Antibody Fv variants against a Pseudonocardiaceae anti-sigma factor antagonist

Target, the anti-sigma factor antagonist: MTDGNEPPTTRISDSPGSSTVHVELVSNDEGRITLCGEIDHGVAPQLDDALDQLLAEGADRLVVDFQRLSFFDSACISALVRAHARVTERGGTVKLVNVDQYAHRVLQISGLLPLFDIEPET

Starting Fv, numbered sequentially along each chain: VH: QVQLVQSGAEVKKPGSSVKVSCKASGGSTRYLRISWVRQAPGQGLEYLGYIIFRSGFTRYNQKFKGRVTITADKSTSTAYMELSSLRSEDTAVYYCAREDLSLSEDSLFDYWGQGTMVTVSS VL: DVVMTQSPLSLPVTLGQPASISCRSSQSLLRKSGNTKLYWFQQRPGQSPRRLIYKVSNRDSGVPDRFSGSGSGTDFTLKISRVEAEDVGVYYCMQRRLKPGTFGQGTKLEIK

Predicted structure:
Amino acid sequence: MTDGNEPPTTRISDSPGSSTVHVELVSNDEGRITLCGEIDHGVAPQLDDALDQLLAEGADRLVVDFQRLSFFDSACISALVRAHARVTERGGTVKLVNVDQYAHRVLQISGLLPLFDIEPET
Amino acid sequence: QVQLVQSGAEVKKPGSSVKVSCKASGGSTRYLRISWVRQAPGQGLEYLGYIIFRSGFTRYNQKFKGRVTITADKSTSTAYMELSSLRSEDTAVYYCAREDLSLSEDSLFDYWGQGTMVTVSS
Amino acid sequence: DVVMTQSPLSLPVTLGQPASISCRSSQSLLRKSGNTKLYWFQQRPGQSPRRLIYKVSNRDSGVPDRFSGSGSGTDFTLKISRVEAEDVGVYYCMQRRLKPGTFGQGTKLEIK
């Protein structure tokens, strides 16, 4: 009574099977939110919680890191829009980093490119 | 209007614990941050720590790490501060103060509770 | 650990005269955004603290325009252009750039 499917061997499995949002204060005014795995309706509220923590710590510049993101949906998109609104209303900035071509396309179709300073994956 | 109402004065013996409450009214607790600050007689303000209601995230002043515990009850809109292993130098007025993390204007400590006198004596 | 140092700690002032309180931080509070998280609070005798100034120079609603804040980096000043009897109390600066915020020691303003 086990799921007999194993994921293919890849470099992306440093946090296998775990979908989460990590938060850290990188400098005196910069916070980083790292999106890990699949950010859907069940996980997207963690982005709101991470932002609350960064704002409480005094961060004005938010960096959202897509490097470990494997999937995101409308719930994640909505959370990113909320984060942008809350940060920019306080005079801060939001930057998306490590955005691959596919994630960039999803953001483009969703109309979000004009809202963010986007740094593509290299 | 936003109001913070604290529990009444307490007299405690050395080595015991005290738990002070702070009830917030006039707003949602969704983005509420409650901080605790104390003032010994004739002395300045000393920061203890804070809690974010929604996530339960806490951060403490290192000076009090291990003796202070801050909690929140979202159903009653009440934050609690518990100080253990009381000493005579813990005699002080204990204040709560709020921040609403959703406001565009900086709301840090824009409202304070009335204060709770805690007296530690044999 | 950011240490906030106020000067003077005791400030006797003649009614109607100006007053100036200095606050110095042990680390620069400069930010790329320009939103320096430096605050001033007033505590009248027997009362809870009241916020006067947020983000260096912004007065809260109901704070008289005789109060003004200024400064940058490590050095900040609260000025009262004409001291009134109701201004008696202790004034605290506070920063919240990193970790939970820290207060200055306070400056006790008295009418002489």
């Amino acid at each position: 009574m086990t799921d007999g499917n194993e994921p293919p061997t890849t470099r992306i499995s440093d946090s296998p099977g775990s979908s989460t949002v990590h938060v850290e204060l990188v400098s005196n005014d910069e916070g980083r939110i790292t999106l890990c795995g699949e950010i859907d309706h069940g996980v997207a509220p963690q982005l709101d919680d991470a932002l609350d923590q960064l704002l409480a710590e005094g961060a004005d510049r938010l960096v959202v890191d897509f490097q470990r993101l494997s999937f995101f949906d409308s719930a994640c998109i909505s959370a990113l829009v909320r984060a942008h609104a809350r940060v920019t209303e306080r005079g801060g900035t939001v930057k998306l980093v490590n955005v691959d071509q596919y994630a960039h396309r999803v953001l483009q179709i969703s109309g979000l490119l004009p809202l963010f300073d986007i740094e593509p994956e290299t | 209007q936003v109001q913070l109402v604290q529990s009444g004065a307490e007299v405690k013996k050395p080595g015991s614990s005290v738990k002070v409450s702070c009830k917030a009214s006039g707003g949602s607790t969704r983005y509420l941050r409650i901080s605790w600050v104390r003032q010994a007689p004739g002395q300045g303000l000393e920061y203890l720590g804070y809690i974010i209601f929604r996530s339960g995230f806490t951060r403490y002043n290192q000076k009090f790490k291990g003796r202070v515990t801050i909690t929140a009850d979202k159903s009653t809109s009440t934050a609690y501060m518990e100080l253990s292993s009381l000493r005579s130098e813990d005699t002080a007025v204990y204040y709560c103060a709020r921040e609403d993390l959703s406001l565009s204007e900086d709301s840090l400590f824009d409202y304070w509770g009335q204060g709770t006198m805690v007296t530690v004596s044999s | 650990d950011v240490v906030m140092t106020q000067s003077p700690l005791s400030l006797p002032v003649t009614l109607g005269q100006p007053a100036s309180i200095s606050c110095r931080s042990s680390q620069s509070l400069l930010r790329k955004s320009g939103n320096t998280k430096l605050y001033w609070f007033q505590q009248r005798p027997g009362q809870s603290p009241r916020r006067l100034i947020y983000k260096v120079s912004n007065r809260d609603s109901g704070v008289p325009d005789r109060f003004s804040g200024s400064g940058s980096g490590t050095d900040f000043t609260l000025k009262i252009s004409r001291v009134e009897a109701e201004d008696v109390g202790v004034y605290y600066c506070m920063q919240r750039r990193l970790k939970p915020g820290t207060f200055g020691q306070g400056t006790k303003l008295e009418i002489k």

All structures and binding effects described here come from computation, not experiment.

Trial 1. Two changes were made to the binder: heavy-chain L103S and S104P, in CDR-H3. The Leu103 backbone had hydrogen-bonded to target Arg90, and Ser104 had rested against target Glu89. The predicted outcome for binding was an improvement, and the variant became the incumbent. Ser103 and Pro104 kept both contacts. Proline may have stiffened the loop, but neither change was tested alone.

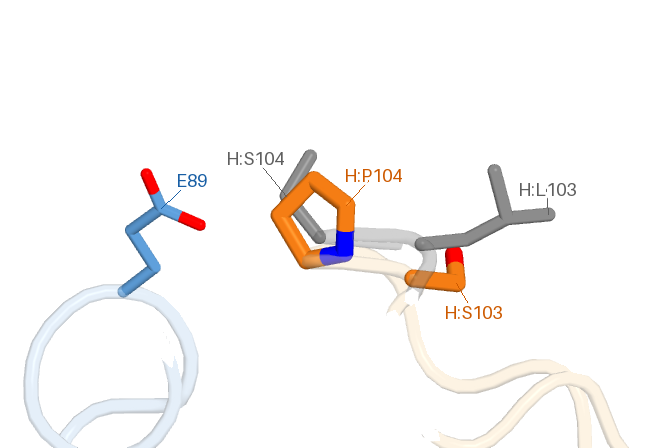
Heavy-chain L103S and S104P near target Glu89, with the old binder laid onto the new pose, old side chains gray, new ones orange and target residues blue. These views use one predicted model apiece and draw its polar contacts as dashes; the text counts only contacts that most of the models share.

Trial 2. Heavy-chain P104V replaced the proline touching target Glu89, and light-chain R97K replaced a CDR-L3 arginine salt-bridged to target Asp29. Against the target, the pair made for a far worse predicted binder and was dropped. No reliable binding pose emerged. Loss of proline's rigidity or of arginine's reach could have been responsible.

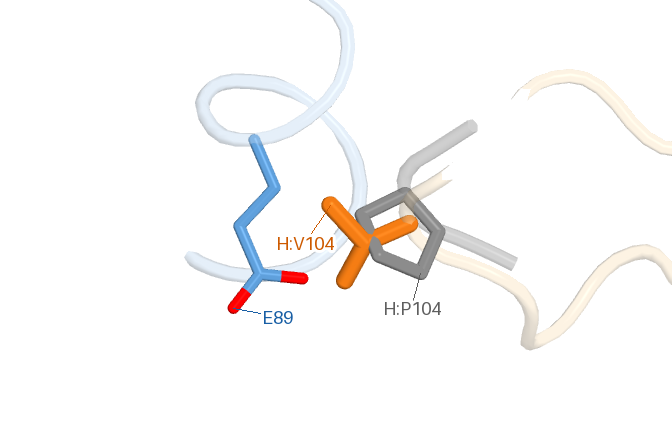
Heavy-chain P104V near target Glu89, with the variant laid onto the earlier pose.

Trial 3. Heavy-chain L101V was combined with light-chain R31K. Leu101, in CDR-H3, had lain against target Asp52, Leu55 and Ala56, its backbone hydrogen-bonded to target Arg86 and Arg90. Arg31, in CDR-L1, had bonded to the target's Gly58 backbone and paired with its Asp60. The prediction: a far worse binder, not retained. The complex could not be modelled confidently, and the effects of these two conservative changes could not be separated.

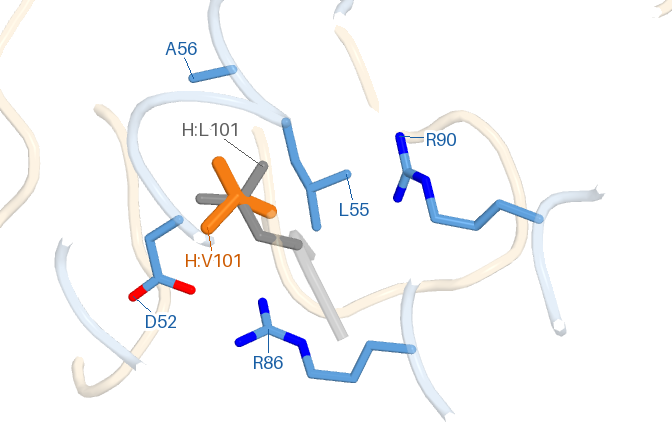
Heavy-chain L101V with target Asp52, Leu55, Ala56, Arg86 and Arg90.

Trial 4. One change was made in CDR-L1: light-chain K37H. Lys37 had sat near the similarly charged target Arg90. The predicted outcome for binding was a steep decline, and the incumbent stood. The variant had no dependable pose. Easing charge repulsion might have been expected to help, so that contact did not explain the result.

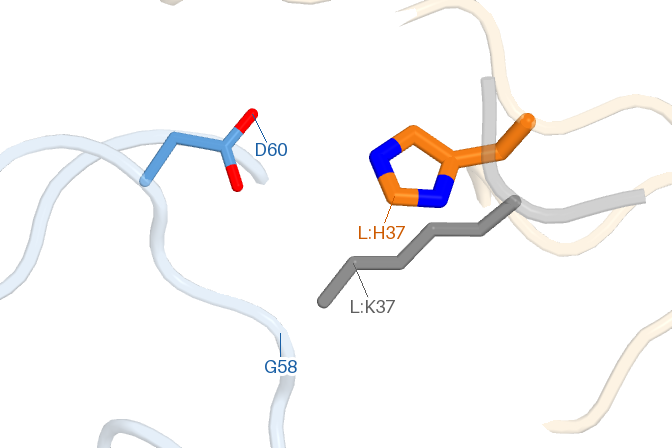
Light-chain K37H with target Gly58 and Asp60.

Trial 5. Heavy-chain L101F altered the leucine lying against target Asp52, Leu55 and Ala56. It made for a much poorer predicted binder and was set aside. The Fv could not be placed with confidence. An aromatic ring was plausibly too bulky for this patch of target helix.

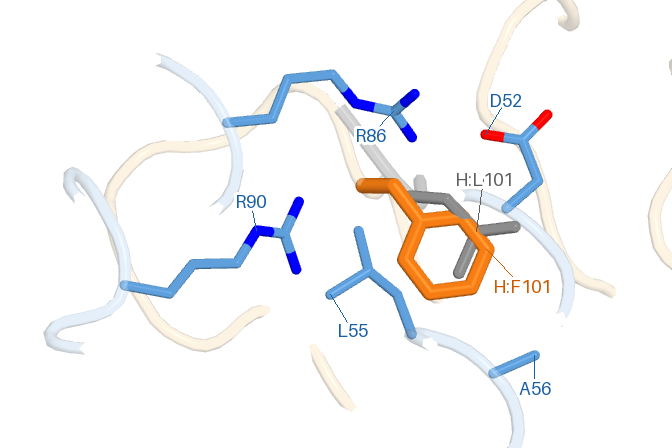
Heavy-chain L101F with target Asp52, Leu55, Ala56, Arg86 and Arg90.

Trial 6. Heavy-chain R54Y and S55R moved a positive charge one position along CDR-H2. Arg54 had formed salt bridges with target Asp49 and Asp52 while lying near target Arg86, and Ser55 had touched that same Asp49. The computed result: a far worse binder, not carried forward. No trustworthy pose was obtained. Arg55 may have been unable to replace the original salt bridges, although either change could have done the damage.

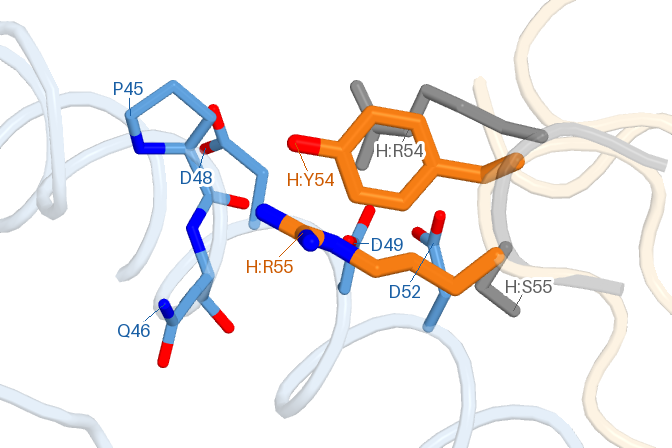
Heavy-chain R54Y and S55R laid onto the earlier pose, with target Asp48, Asp49 and Asp52.

Trial 7. A single change was made: light-chain R31S, at the arginine that engaged target Asp60 and the target Gly58 backbone. The predicted outcome for binding was an improvement, giving a new incumbent. Ser31 touched target Asp29 and hydrogen-bonded to Asp60. Light-chain Ser33 and Asn35 gained hydrogen bonds to that same Asp60, and Asn35 another to the target Gly91 backbone. Light-chain Lys37 no longer lay near target Arg90, while heavy-chain Ser55 lost contact with target Asp49. The smaller residue probably let CDR-L1 settle closer, trading a salt bridge for several hydrogen bonds.

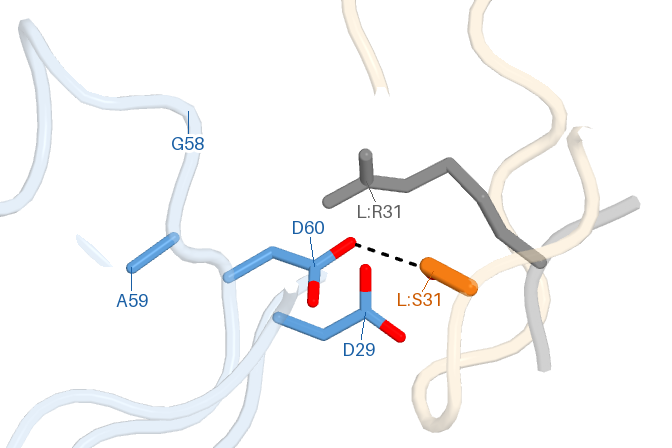
Light-chain R31S with target Asp29, Gly58, Ala59 and Asp60.

Trial 8. Heavy-chain L101I substituted an isomer for the leucine contacting target Asp52, Leu55, Ala56, Arg86 and Arg90. Against the target, this made for a far worse predicted binder, and leucine stayed. Ile101 kept only the Asp52 contact and the backbone hydrogen bond to Arg86. Gains elsewhere, including a bond from heavy-chain Arg33 to the target Ala56 backbone, did not compensate. Together with the valine and phenylalanine variants, this suggested that the site required leucine's shape as well as its hydrophobicity.

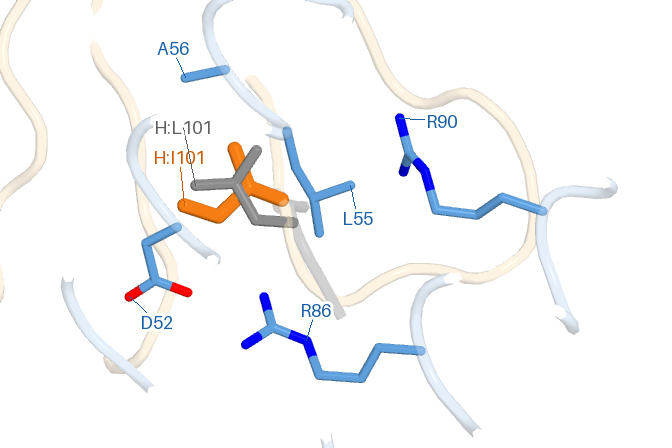
Heavy-chain L101I with target Asp52, Leu55, Ala56, Arg86 and Arg90.

Trial 9. Light-chain R97Y and L98H altered CDR-L3, where Arg97 had paired with target Asp29 and Leu98 had leaned on target Asn28. The prediction: a better binder, which became the incumbent. Tyr97 lay against both target residues and hydrogen-bonded to Asp29, while His98 hydrogen-bonded to Asn28. Light-chain Lys32 and Lys37 came against target Arg61 and Gly58, respectively, although light-chain Ser31 lost its hold on target Asp29 and Asp60. Rings able to hydrogen-bond may have suited this polar target loop, but neither change was isolated.

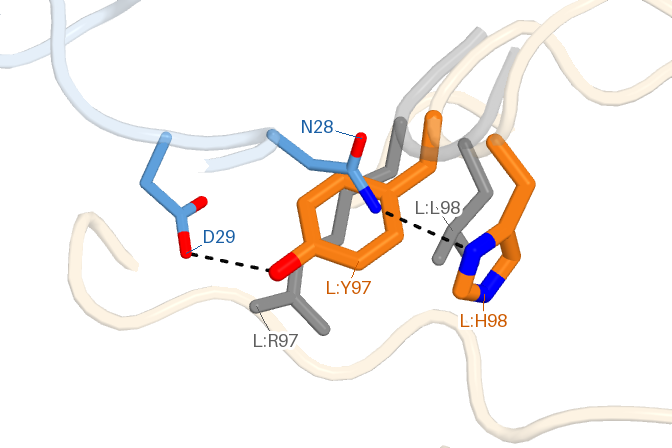
Light-chain R97Y and L98H with target Asn28 and Asp29.

Trial 10. Two changes were made: heavy-chain R30D and light-chain Y97L. Arg30, in CDR-H1, had no persistent target contact, whereas Tyr97 had engaged target Asn28 and Asp29. Predicted binding was essentially unchanged, and the incumbent was kept. Asp30 likewise found no lasting partner, and Leu97 touched only Asn28. The tyrosine's hydrogen bond thus appeared dispensable, unless the two changes offset each other.

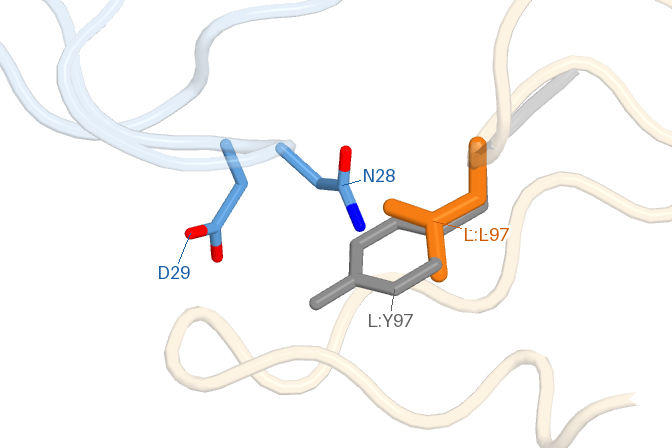
Light-chain Y97L with target Asn28 and Asp29.

Trial 11. Light-chain S31R and H98F replaced a serine that only grazed target Asp29 and a histidine hydrogen-bonded to target Asn28. They made for a far worse predicted binder and were discarded. Arg31 formed salt bridges with target Asp29 and Asp60 and bonded to the target Gly58 backbone, but Phe98 scarcely reached Asn28, and light-chain Lys37 again neared target Arg90. The lost histidine bond, arginine's bulk or the renewed repulsion may have outweighed the salt bridges.

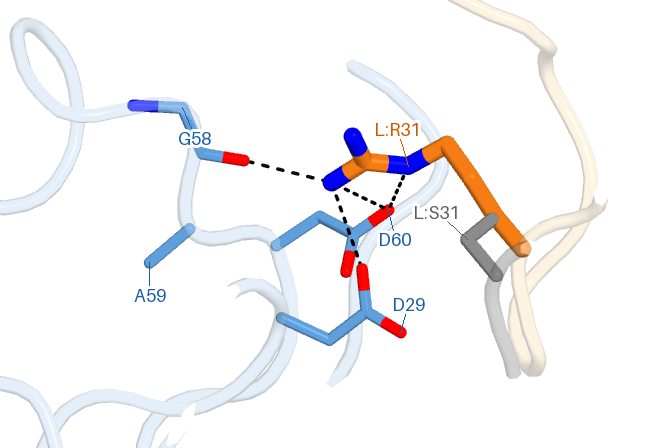
Light-chain S31R with target Asp29, Gly58, Ala59 and Asp60.

Trial 12. Light-chain S31G removed the side chain that brushed target Asp29. The computed result: about the same binding, so serine remained. Gly31 made similarly marginal contact, and light-chain Tyr97 lost its hydrogen bond to target Asp29. Small size seemed to matter more at position 31 than the hydroxyl did.

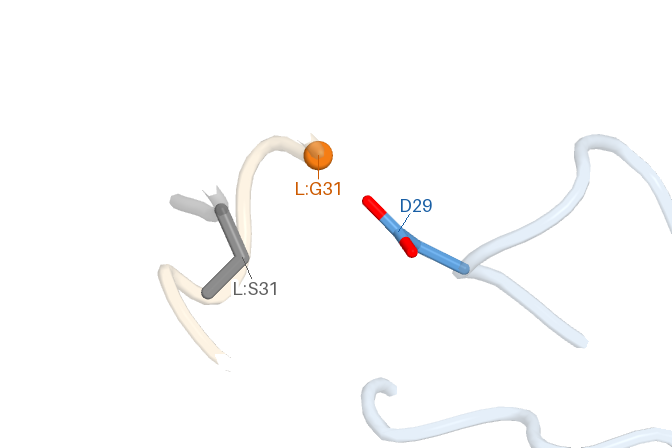
Light-chain S31G with target Asp29.

Trial 13. Two heavy-chain changes were made: R33V in CDR-H1 and E99D in CDR-H3. Arg33 had touched target Ala56, and Glu99 had formed a salt bridge with target Arg90. The predicted outcome for binding was an improvement, and the variant became the incumbent. Neither new residue contacted the target consistently. Instead, heavy-chain Asp106 lay against Arg90 and took over the salt bridge. Heavy-chain Arg54 lost its bridge to target Asp49, and heavy-chain Leu101 lost both backbone hydrogen bonds. The shorter side chains may have let CDR-H3 rearrange, although this mixed exchange did not clearly explain the gain.

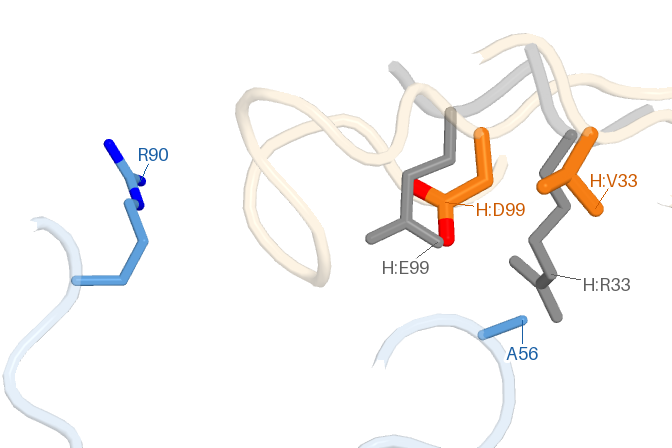
Heavy-chain R33V and E99D with target Ala56 and Arg90.

Trial 14. Heavy-chain I52R was combined with light-chain S31R. Ile52, in CDR-H2, had rested on target Asp52, Gln53 and Ala56, while Ser31 had skimmed target Asp29. The pair made for a worse predicted binder and was not kept. Arg52 preserved the packing, adding a salt bridge to target Asp49 and a hydrogen bond to Gln53, and Arg31 again bridged target Asp29 and Asp60. However, heavy-chain Arg54 lost its bridge to target Asp52. The neighbouring CDR-H2 arginines may have competed, or Arg31 may have hindered the fit of CDR-L1.

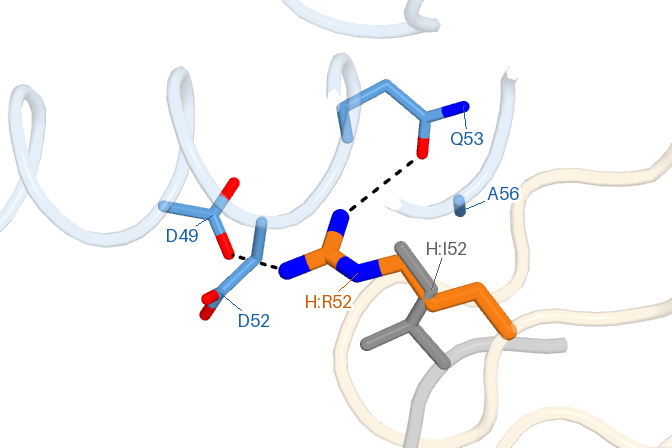
Heavy-chain I52R with target Asp49, Asp52, Gln53 and Ala56.

The best design overall came from trial 13 and carried heavy-chain R33V, E99D, L103S and S104P with light-chain R31S, R97Y and L98H. It was predicted to bind far better than the starting Fv, through a confidently modelled interface.

Final Fv: VH: QVQLVQSGAEVKKPGSSVKVSCKASGGSTRYLVISWVRQAPGQGLEYLGYIIFRSGFTRYNQKFKGRVTITADKSTSTAYMELSSLRSEDTAVYYCARDDLSSPEDSLFDYWGQGTMVTVSS VL: DVVMTQSPLSLPVTLGQPASISCRSSQSLLSKSGNTKLYWFQQRPGQSPRRLIYKVSNRDSGVPDRFSGSGSGTDFTLKISRVEAEDVGVYYCMQRYHKPGTFGQGTKLEIK

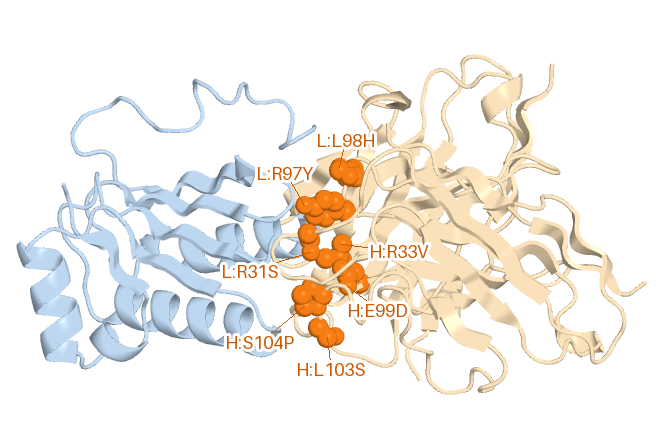
The final complex, with the target pale blue, the binder pale orange and side chains differing from the start as orange spheres.

For this target, the predictions favored leucine at heavy-chain 101, against the target helix bearing Asp52, Leu55 and Ala56. Heavy-chain Ile52 and Phe57 added nonpolar packing, heavy-chain Arg54 paired with target Asp52, and heavy-chain Tyr50 and Arg59 engaged target Glu57. An acidic CDR-H3 residue, finally Asp106, met target Arg90. At the target's loops, the favored light-chain residues were a small one at 31, lysine at 37 beside target Gly58, and a hydrogen-bonding histidine at 98 beside target Asn28, with tyrosine or apparently leucine at 97.

The predictions argued against β-branched or aromatic residues at heavy-chain 101, histidine at light-chain 37 and arginine at light-chain 31. Paired changes also cautioned against moving or adding arginines in CDR-H2. Although this target surface is acidic, extra salt bridges did not by themselves make a better predicted binder.